The target is an ABM domain-containing protein from Enterococcus.

Target sequence: MIIQTVAFIIKKEGKEMFEAKTSKDVTSMLGFSGCLSSECWFTEDKDSCEFMLVSKWENKKDFQNWLKRPEHLQEHRDAHKNKEAKPSVVIEKIRKSYDLSS

Starting binder sequence: QPYGEIEYIDNEVEFIAVQAEDFSKKQLRYQLIVLQKLLVRSKRVEKQAKRMLKKAKKSKKTEKRILRIAIRQARKLQREIRAVQRRLRRLAQ

Backbone model:
Amino acid sequence: MIIQTVAFIIKKEGKEMFEAKTSKDVTSMLGFSGCLSSECWFTEDKDSCEFMLVSKWENKKDFQNWLKRPEHLQEHRDAHKNKEAKPSVVIEKIRKSYDLSS
Amino acid sequence: QPYGEIEYIDNEVEFIAVQAEDFSKKQLRYQLIVLQKLLVRSKRVEKQAKRMLKKAKKSKKTEKRILRIAIRQARKLQREIRAVQRRLRRLAQ
Repeated sequence: MIIQTVAFIIKKEGKEMFEAKTSKDVTSMLGFSGCLSSECWFTEDKDSCEFMLVSKWENKKDFQNWLKRPEHLQEHRDAHKNKEAKPSVVIEKIRKSYDLSS
Repeated sequence: QPYGEIEYIDNEVEFIAVQAEDFSKKQLRYQLIVLQKLLVRSKRVEKQAKRMLKKAKKSKKTEKRILRIAIRQARKLQREIRAVQRRLRRLAQ
């Protein structure tokens, strides 16, 4: 049993976009095999916003399978065709995995 | 611009990493080339961040953050390249 965190630190102009994005991610996780819980935490300061996805999974493989879900892979293939970097509101993405210690 | 390039590189690396165990030998060879090209792009971002940091006259918070992220990204790319190379060697045995 693991806890997976994904922190997105973003420019404030992207707040509404990420509210929609992370809500969709939580819903997708909750419908996926092996997901025990999913929620998104929010905080902000004057320069940036942080969205923290926190999810619990039966095992790491189930989380990796969620990352490989067909719709996500298809979105990546479509973006890859352009090969160009585009402007982004994402400042930093930090992913960590935790074993339950107690 | 640097953040956009960083995000693009991170997404490409993640896409390769999550599928690495599923790739054929031929696909691993192709993805190794892709990872090497992404590393070159990441090192270019690192150089850009160093130049920005040298030219900063006031708050260096943004420039330092970009440099730190670019260094971490390059290290991640190097680890992924070594992992793919090891898998290719095992498949060749």

All structures and outcomes here are computed predictions, not measurements.

## Design 1: E12A

Does E12A strengthen or weaken the complex with the target? It is predicted to weaken it greatly.

In the starting binder, which serves as the first parent, E12 on helix 1 hydrogen-bonds to target H76 and H80. Alanine's side chain can make neither bond, and the variant cannot be placed reliably on the target. This particular parent seems to depend on those bonds, and it is kept.

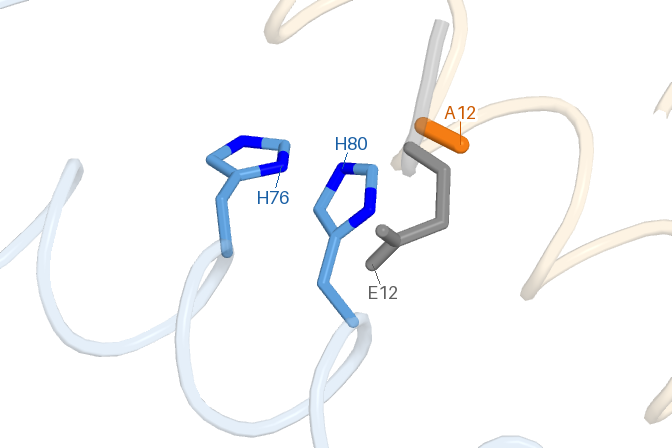
E12A beside target H76 and H80, with the old side chain gray, the new one orange and target residues blue. These views use one predicted model apiece and draw its polar contacts as dashes; the text goes by what most predictions agree on, which may be fewer bonds.

## Design 2: E12S

In which direction does affinity for the target move with E12S? Sharply downward, according to the prediction.

Serine keeps a polar group at this helix 1 position, yet no convincing complex forms. Its hydroxyl probably sits too near the backbone to reproduce glutamate's bonds to target H76 and H80. The parent is unchanged.

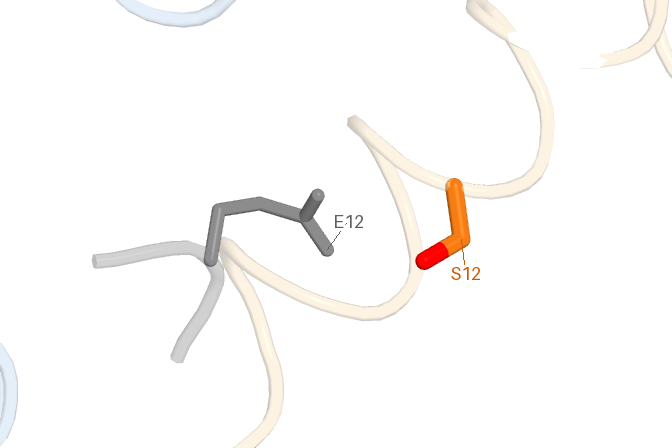
E12S, with the old binder laid onto the new pose and no target residue close enough to draw.

## Design 3: R72F

Would R72F disrupt binding to the target? Yes, modelled binding is severely disrupted.

Binder R72, on helix 3, forms a salt bridge with target E92. Phenylalanine has no positive charge to offer that carboxylate, which may be why the binder's position becomes uncertain. Arginine stays.

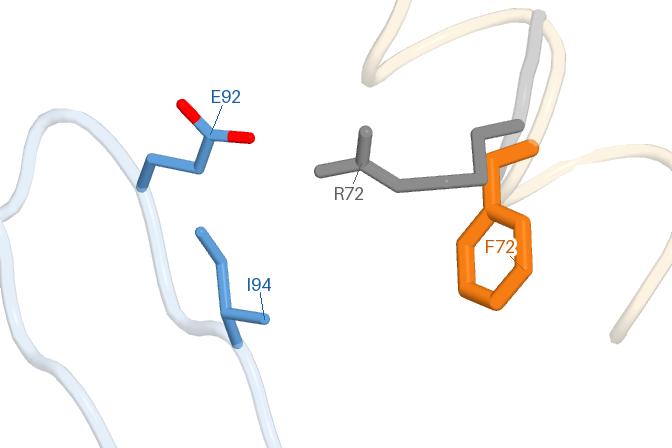
R72F with target E92 and I94.

## Design 4: R68F

True or false: the R68F variant and the parent bind the target about equally? False; the variant is predicted to bind far worse.

Binder R68 lies one turn from R72 on helix 3 and also pairs with target E92. With phenylalanine here, no dependable binding arrangement emerges. The two arginines apparently cannot cover for each other in this parent, which keeps both.

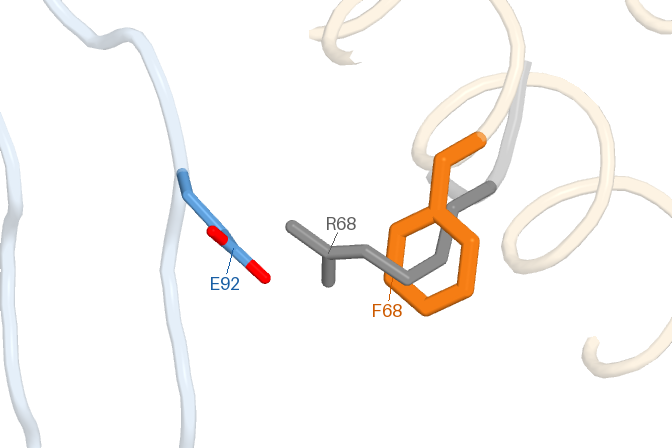
R68F with target E92.

## Design 5: Y8Q

Is the interaction with the target likely to be reinforced by Y8Q? No, it is expected to be badly undermined.

On binder helix 1, the Y8 ring rests against K83 and A85 in a target loop. Glutamine is polar and flexible and lacks that broad, flat face. Losing it plausibly explains why the variant finds no clear place to sit. Tyrosine is retained.

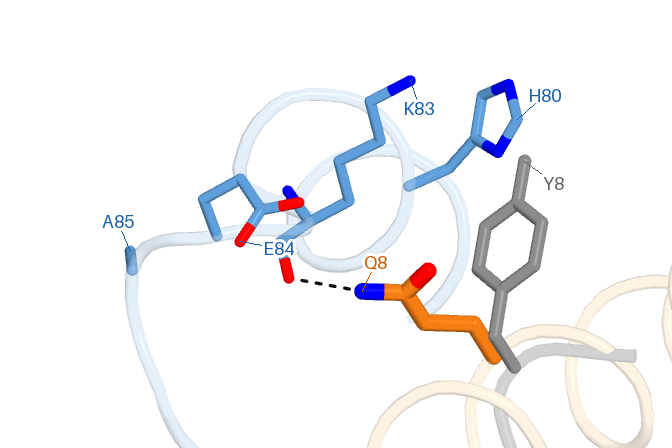
Y8Q with target H80, K83, E84 and A85.

## Design 6: Q19L

Judge the Q19L variant: does binding to the target drop? No, predicted binding climbs.

Binder Q19, on helix 1, lies against target L73. Leucine keeps that contact and adds one with target K68. A nonpolar side chain probably suits the neighboring leucine and the hydrocarbon stem of the lysine better than an amide does. This design becomes the parent.

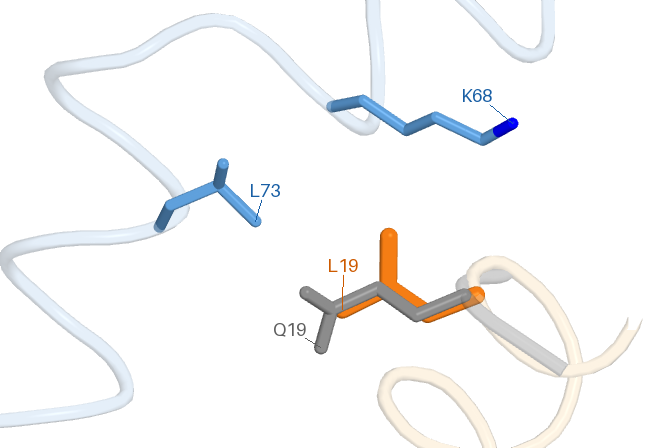
Q19L with target K68 and L73.

## Design 7: F15Q

Does F15Q make the complex stronger or weaker? Much weaker, as computed.

Binder F15, one turn from L19 on helix 1, presses against target L73 and H76. Glutamine leaves the complex without a trustworthy structure. The ring likely supplies nonpolar packing against this target helix that an amide cannot match, and the parent keeps it.

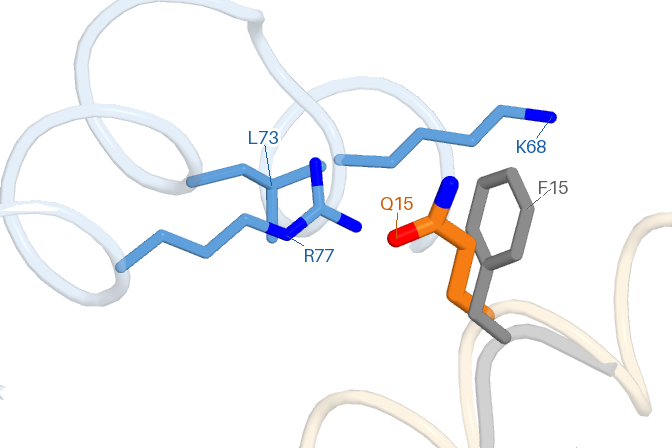
F15Q with target K68, L73 and R77, the old binder superimposed on the new pose.

## Design 8: Y3I

Which way does affinity move with Y3I? Predicted affinity falls a long way.

Near the beginning of binder helix 1, Y3 contacts target K11 and I91. Isoleucine is hydrophobic, but the variant has no well-defined position on the target. Its shorter, branched side chain may be unable to span the two residues as the ring does. Y3 stays.

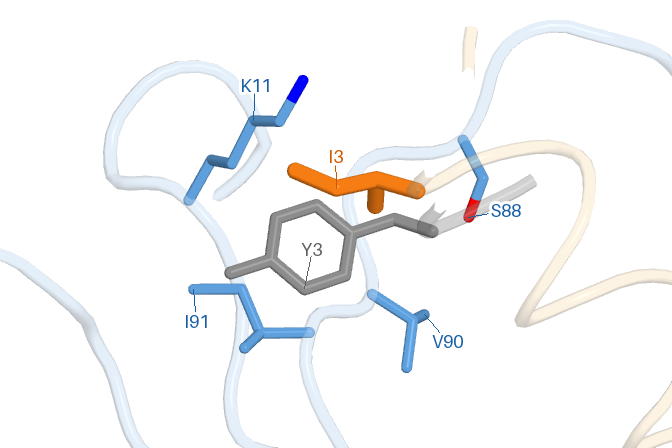
Y3I with target K11, S88, V90 and I91.

## Design 9: E12Q

Would E12Q disrupt binding? Yes, binding is predicted to suffer.

In the current parent, binder E12 hydrogen-bonds to target H76 and H80 and also leans on H76. Glutamine only grazes target H76, A79 and H80, although binder Y8 picks up a contact with A79. The amide seems to take up glutamate's space without supplying its bonds. The substitution is not carried forward.

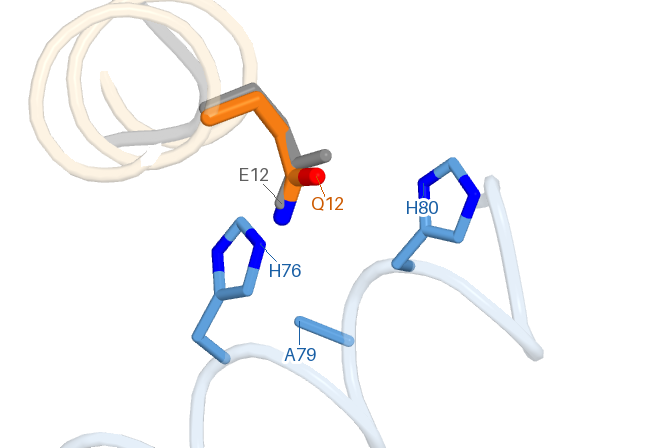
E12Q with target H76, A79 and H80.

## Design 10: E12A

True or false: with L19 now in the parent, E12A leaves binding about the same? False; the variant is predicted to bind far better.

Binder A12 gives up the hydrogen bonds to target H76 and H80 and sits against H80. Binder Y8 gains a backbone hydrogen bond to H80 and packing with target H80 and E84. Elsewhere, binder E7, E14 and R65 lose contacts with target V90, K93 and I91, respectively.

The small methyl group may let helix 1 settle closer to target H80. Design 1 differs from this variant only at binder position 19, so the effect of alanine depends on that residue. Perhaps L19 anchors the helix well enough to make glutamate's bonds dispensable. Q19L+E12A becomes the parent.

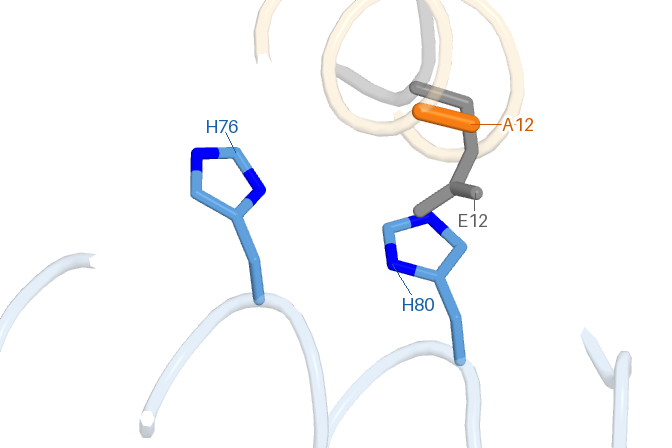
E12A with target H76 and H80.

## Design 11: L19S

Is L19S likely to reinforce the interaction? No, the modelled interaction is heavily undermined.

Serine is small and polar, a poor replacement for the surface that binder L19 presents to target K68 and L73. The variant cannot be positioned with any certainty, which supports the idea that leucine anchors this end of helix 1. L19 remains.

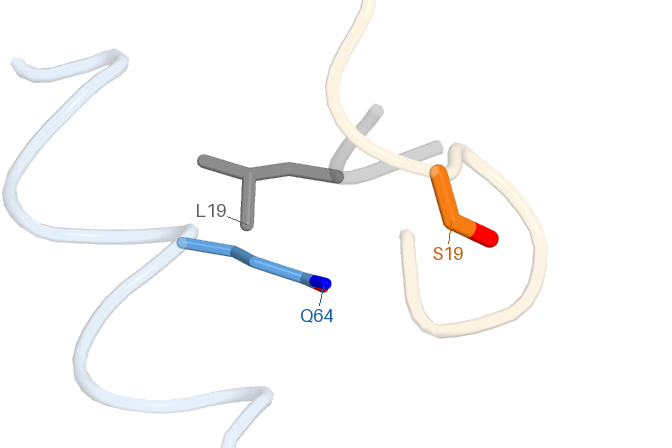
L19S with target Q64, the old binder overlaid on the new pose.

## Design 12: Q73H

Consider the Q73H variant: does binding drop? Yes, it drops in the prediction.

On binder helix 3, Q73 hydrogen-bonds to the backbone of target I91 and K93 and touches E92. Histidine lies against E92 and K93 but makes neither bond. Its rigid ring probably cannot meet the strand's backbone as the flexible amide does. Other contacts shift too, with binder E14 replacing D10 as the salt-bridge partner of target K93. The parent keeps glutamine.

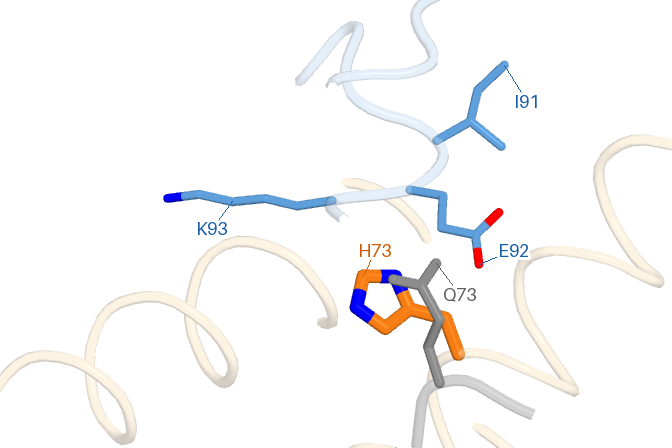
Q73H with target I91, E92 and K93.

## Design 13: E14N

Does E14N strengthen or weaken the complex? It weakens the computed complex drastically.

Binder E14, on helix 1, has a hydrogen bond to target H76 and a salt bridge with target R95. Asparagine is shorter and neutral, and no reliable fit is found for the variant. Charge, reach or both may be responsible. E14 is kept.

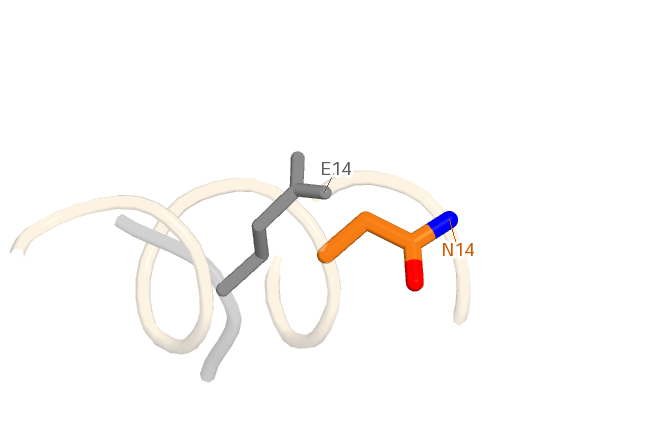
E14N, with the old binder laid onto the new pose and no target residue near enough to show.

## Design 14: I69H

In which direction does I69H move affinity? Steeply downward, by prediction.

Binder I69, on helix 3, sits against target I91 and E92. Histidine instead contacts E92 and K93, hydrogen-bonding to the K93 backbone, and the binder shifts on the target. Binder D10 and E14 gain interactions, but E5, E7 and Y8 lose links to target A85, S88 and H80, respectively. The new bonds apparently do not repay the lost nonpolar contact and the disturbance to helix 1. Isoleucine stays.

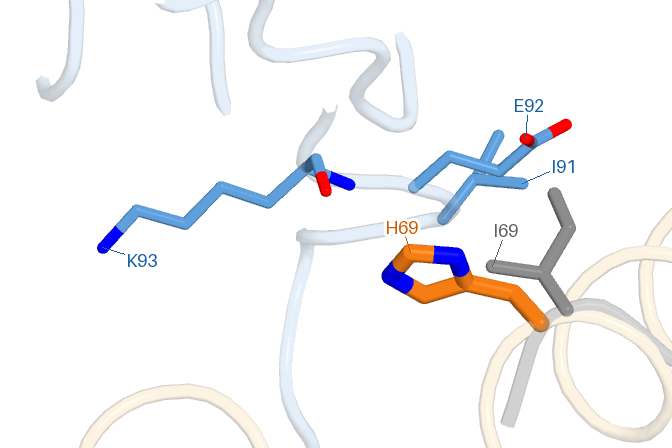
I69H with target I91, E92 and K93, the old binder superimposed on the new pose.

## Design 15: I66F

Would I66F disrupt binding to the target? No, it enhances predicted binding.

Binder I66, on helix 3, reaches only target I91. Phenylalanine keeps that contact and extends to target D47 and S48, while binder T62 gains a hydrogen bond to D47. The wider coverage seems to outweigh the costs, which include the loss of binder Q73's bond to the I91 backbone and the approach of binder K37 to the similarly charged target K83. This design becomes the parent.

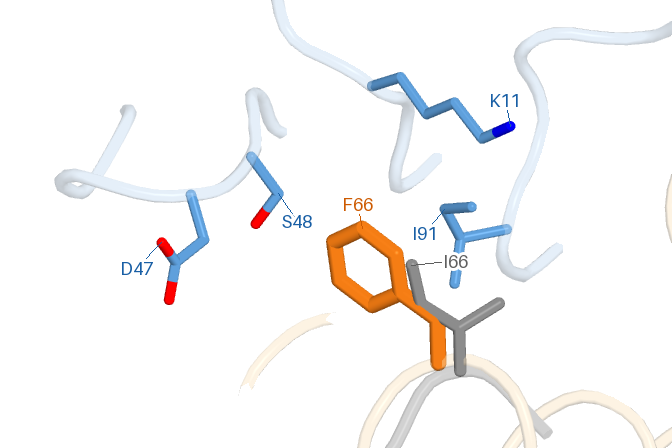
I66F with target K11, D47, S48 and I91.

## Design 16: F66M

True or false: the F66M variant and the parent bind about equally? False; the variant is expected to bind worse.

Methionine at binder position 66 still meets target D47 and I91 but loses S48. Binder K37 is no longer close to target K83, yet that relief is evidently not enough. A broad, rigid ring probably covers this patch better than either methionine or isoleucine. F66 is retained.

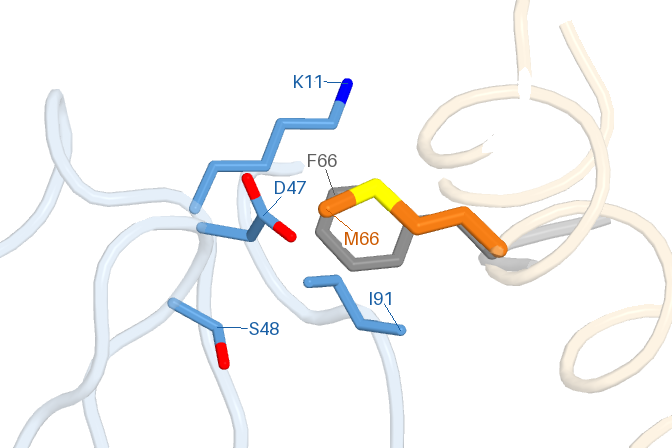
F66M with target K11, D47, S48 and I91.

## What the predictions favor

The best design is Q19L+E12A+I66F, which has a confidently modelled interface and is predicted to bind far better than the start.

Final binder sequence: QPYGEIEYIDNAVEFIAVLAEDFSKKQLRYQLIVLQKLLVRSKRVEKQAKRMLKKAKKSKKTEKRFLRIAIRQARKLQREIRAVQRRLRRLAQ

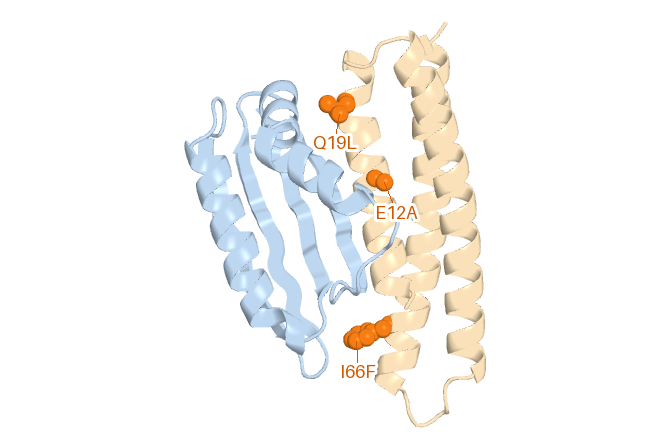
The whole final complex, with the target pale blue, the binder pale orange and the side chains of Q19L+E12A+I66F as orange spheres.

On binder helix 1, the predictions favor substantial nonpolar side chains, F15 and L19, against the target patch formed by K68, L73 and H76. They also favor aromatic rings at binder positions 3 and 8, the first against target K11 and I91 and the second against H80 and the following loop. Binder position 14 does better with a long acidic side chain that reaches target R95. At position 12, alanine is the best of those tried when L19 is present, whereas glutamate is best alongside Q19.

On binder helix 3, they favor an aromatic ring at 66 spanning target D47, S48 and I91, a nonpolar side chain at 69 against I91, and an amide at 73 that bonds to the target strand's backbone. Arginines at binder positions 68 and 72 both matter in the starting design, though only R72 still pairs with target E92 in the final one.

The changes to avoid are polar replacements at the nonpolar and aromatic contacts, smaller side chains in place of the rings, and removal of the charges that pair with target E92 and R95. A larger tally of hydrogen bonds is no guide by itself, since close packing at target H80 can serve better once the rest of the helix appears well anchored.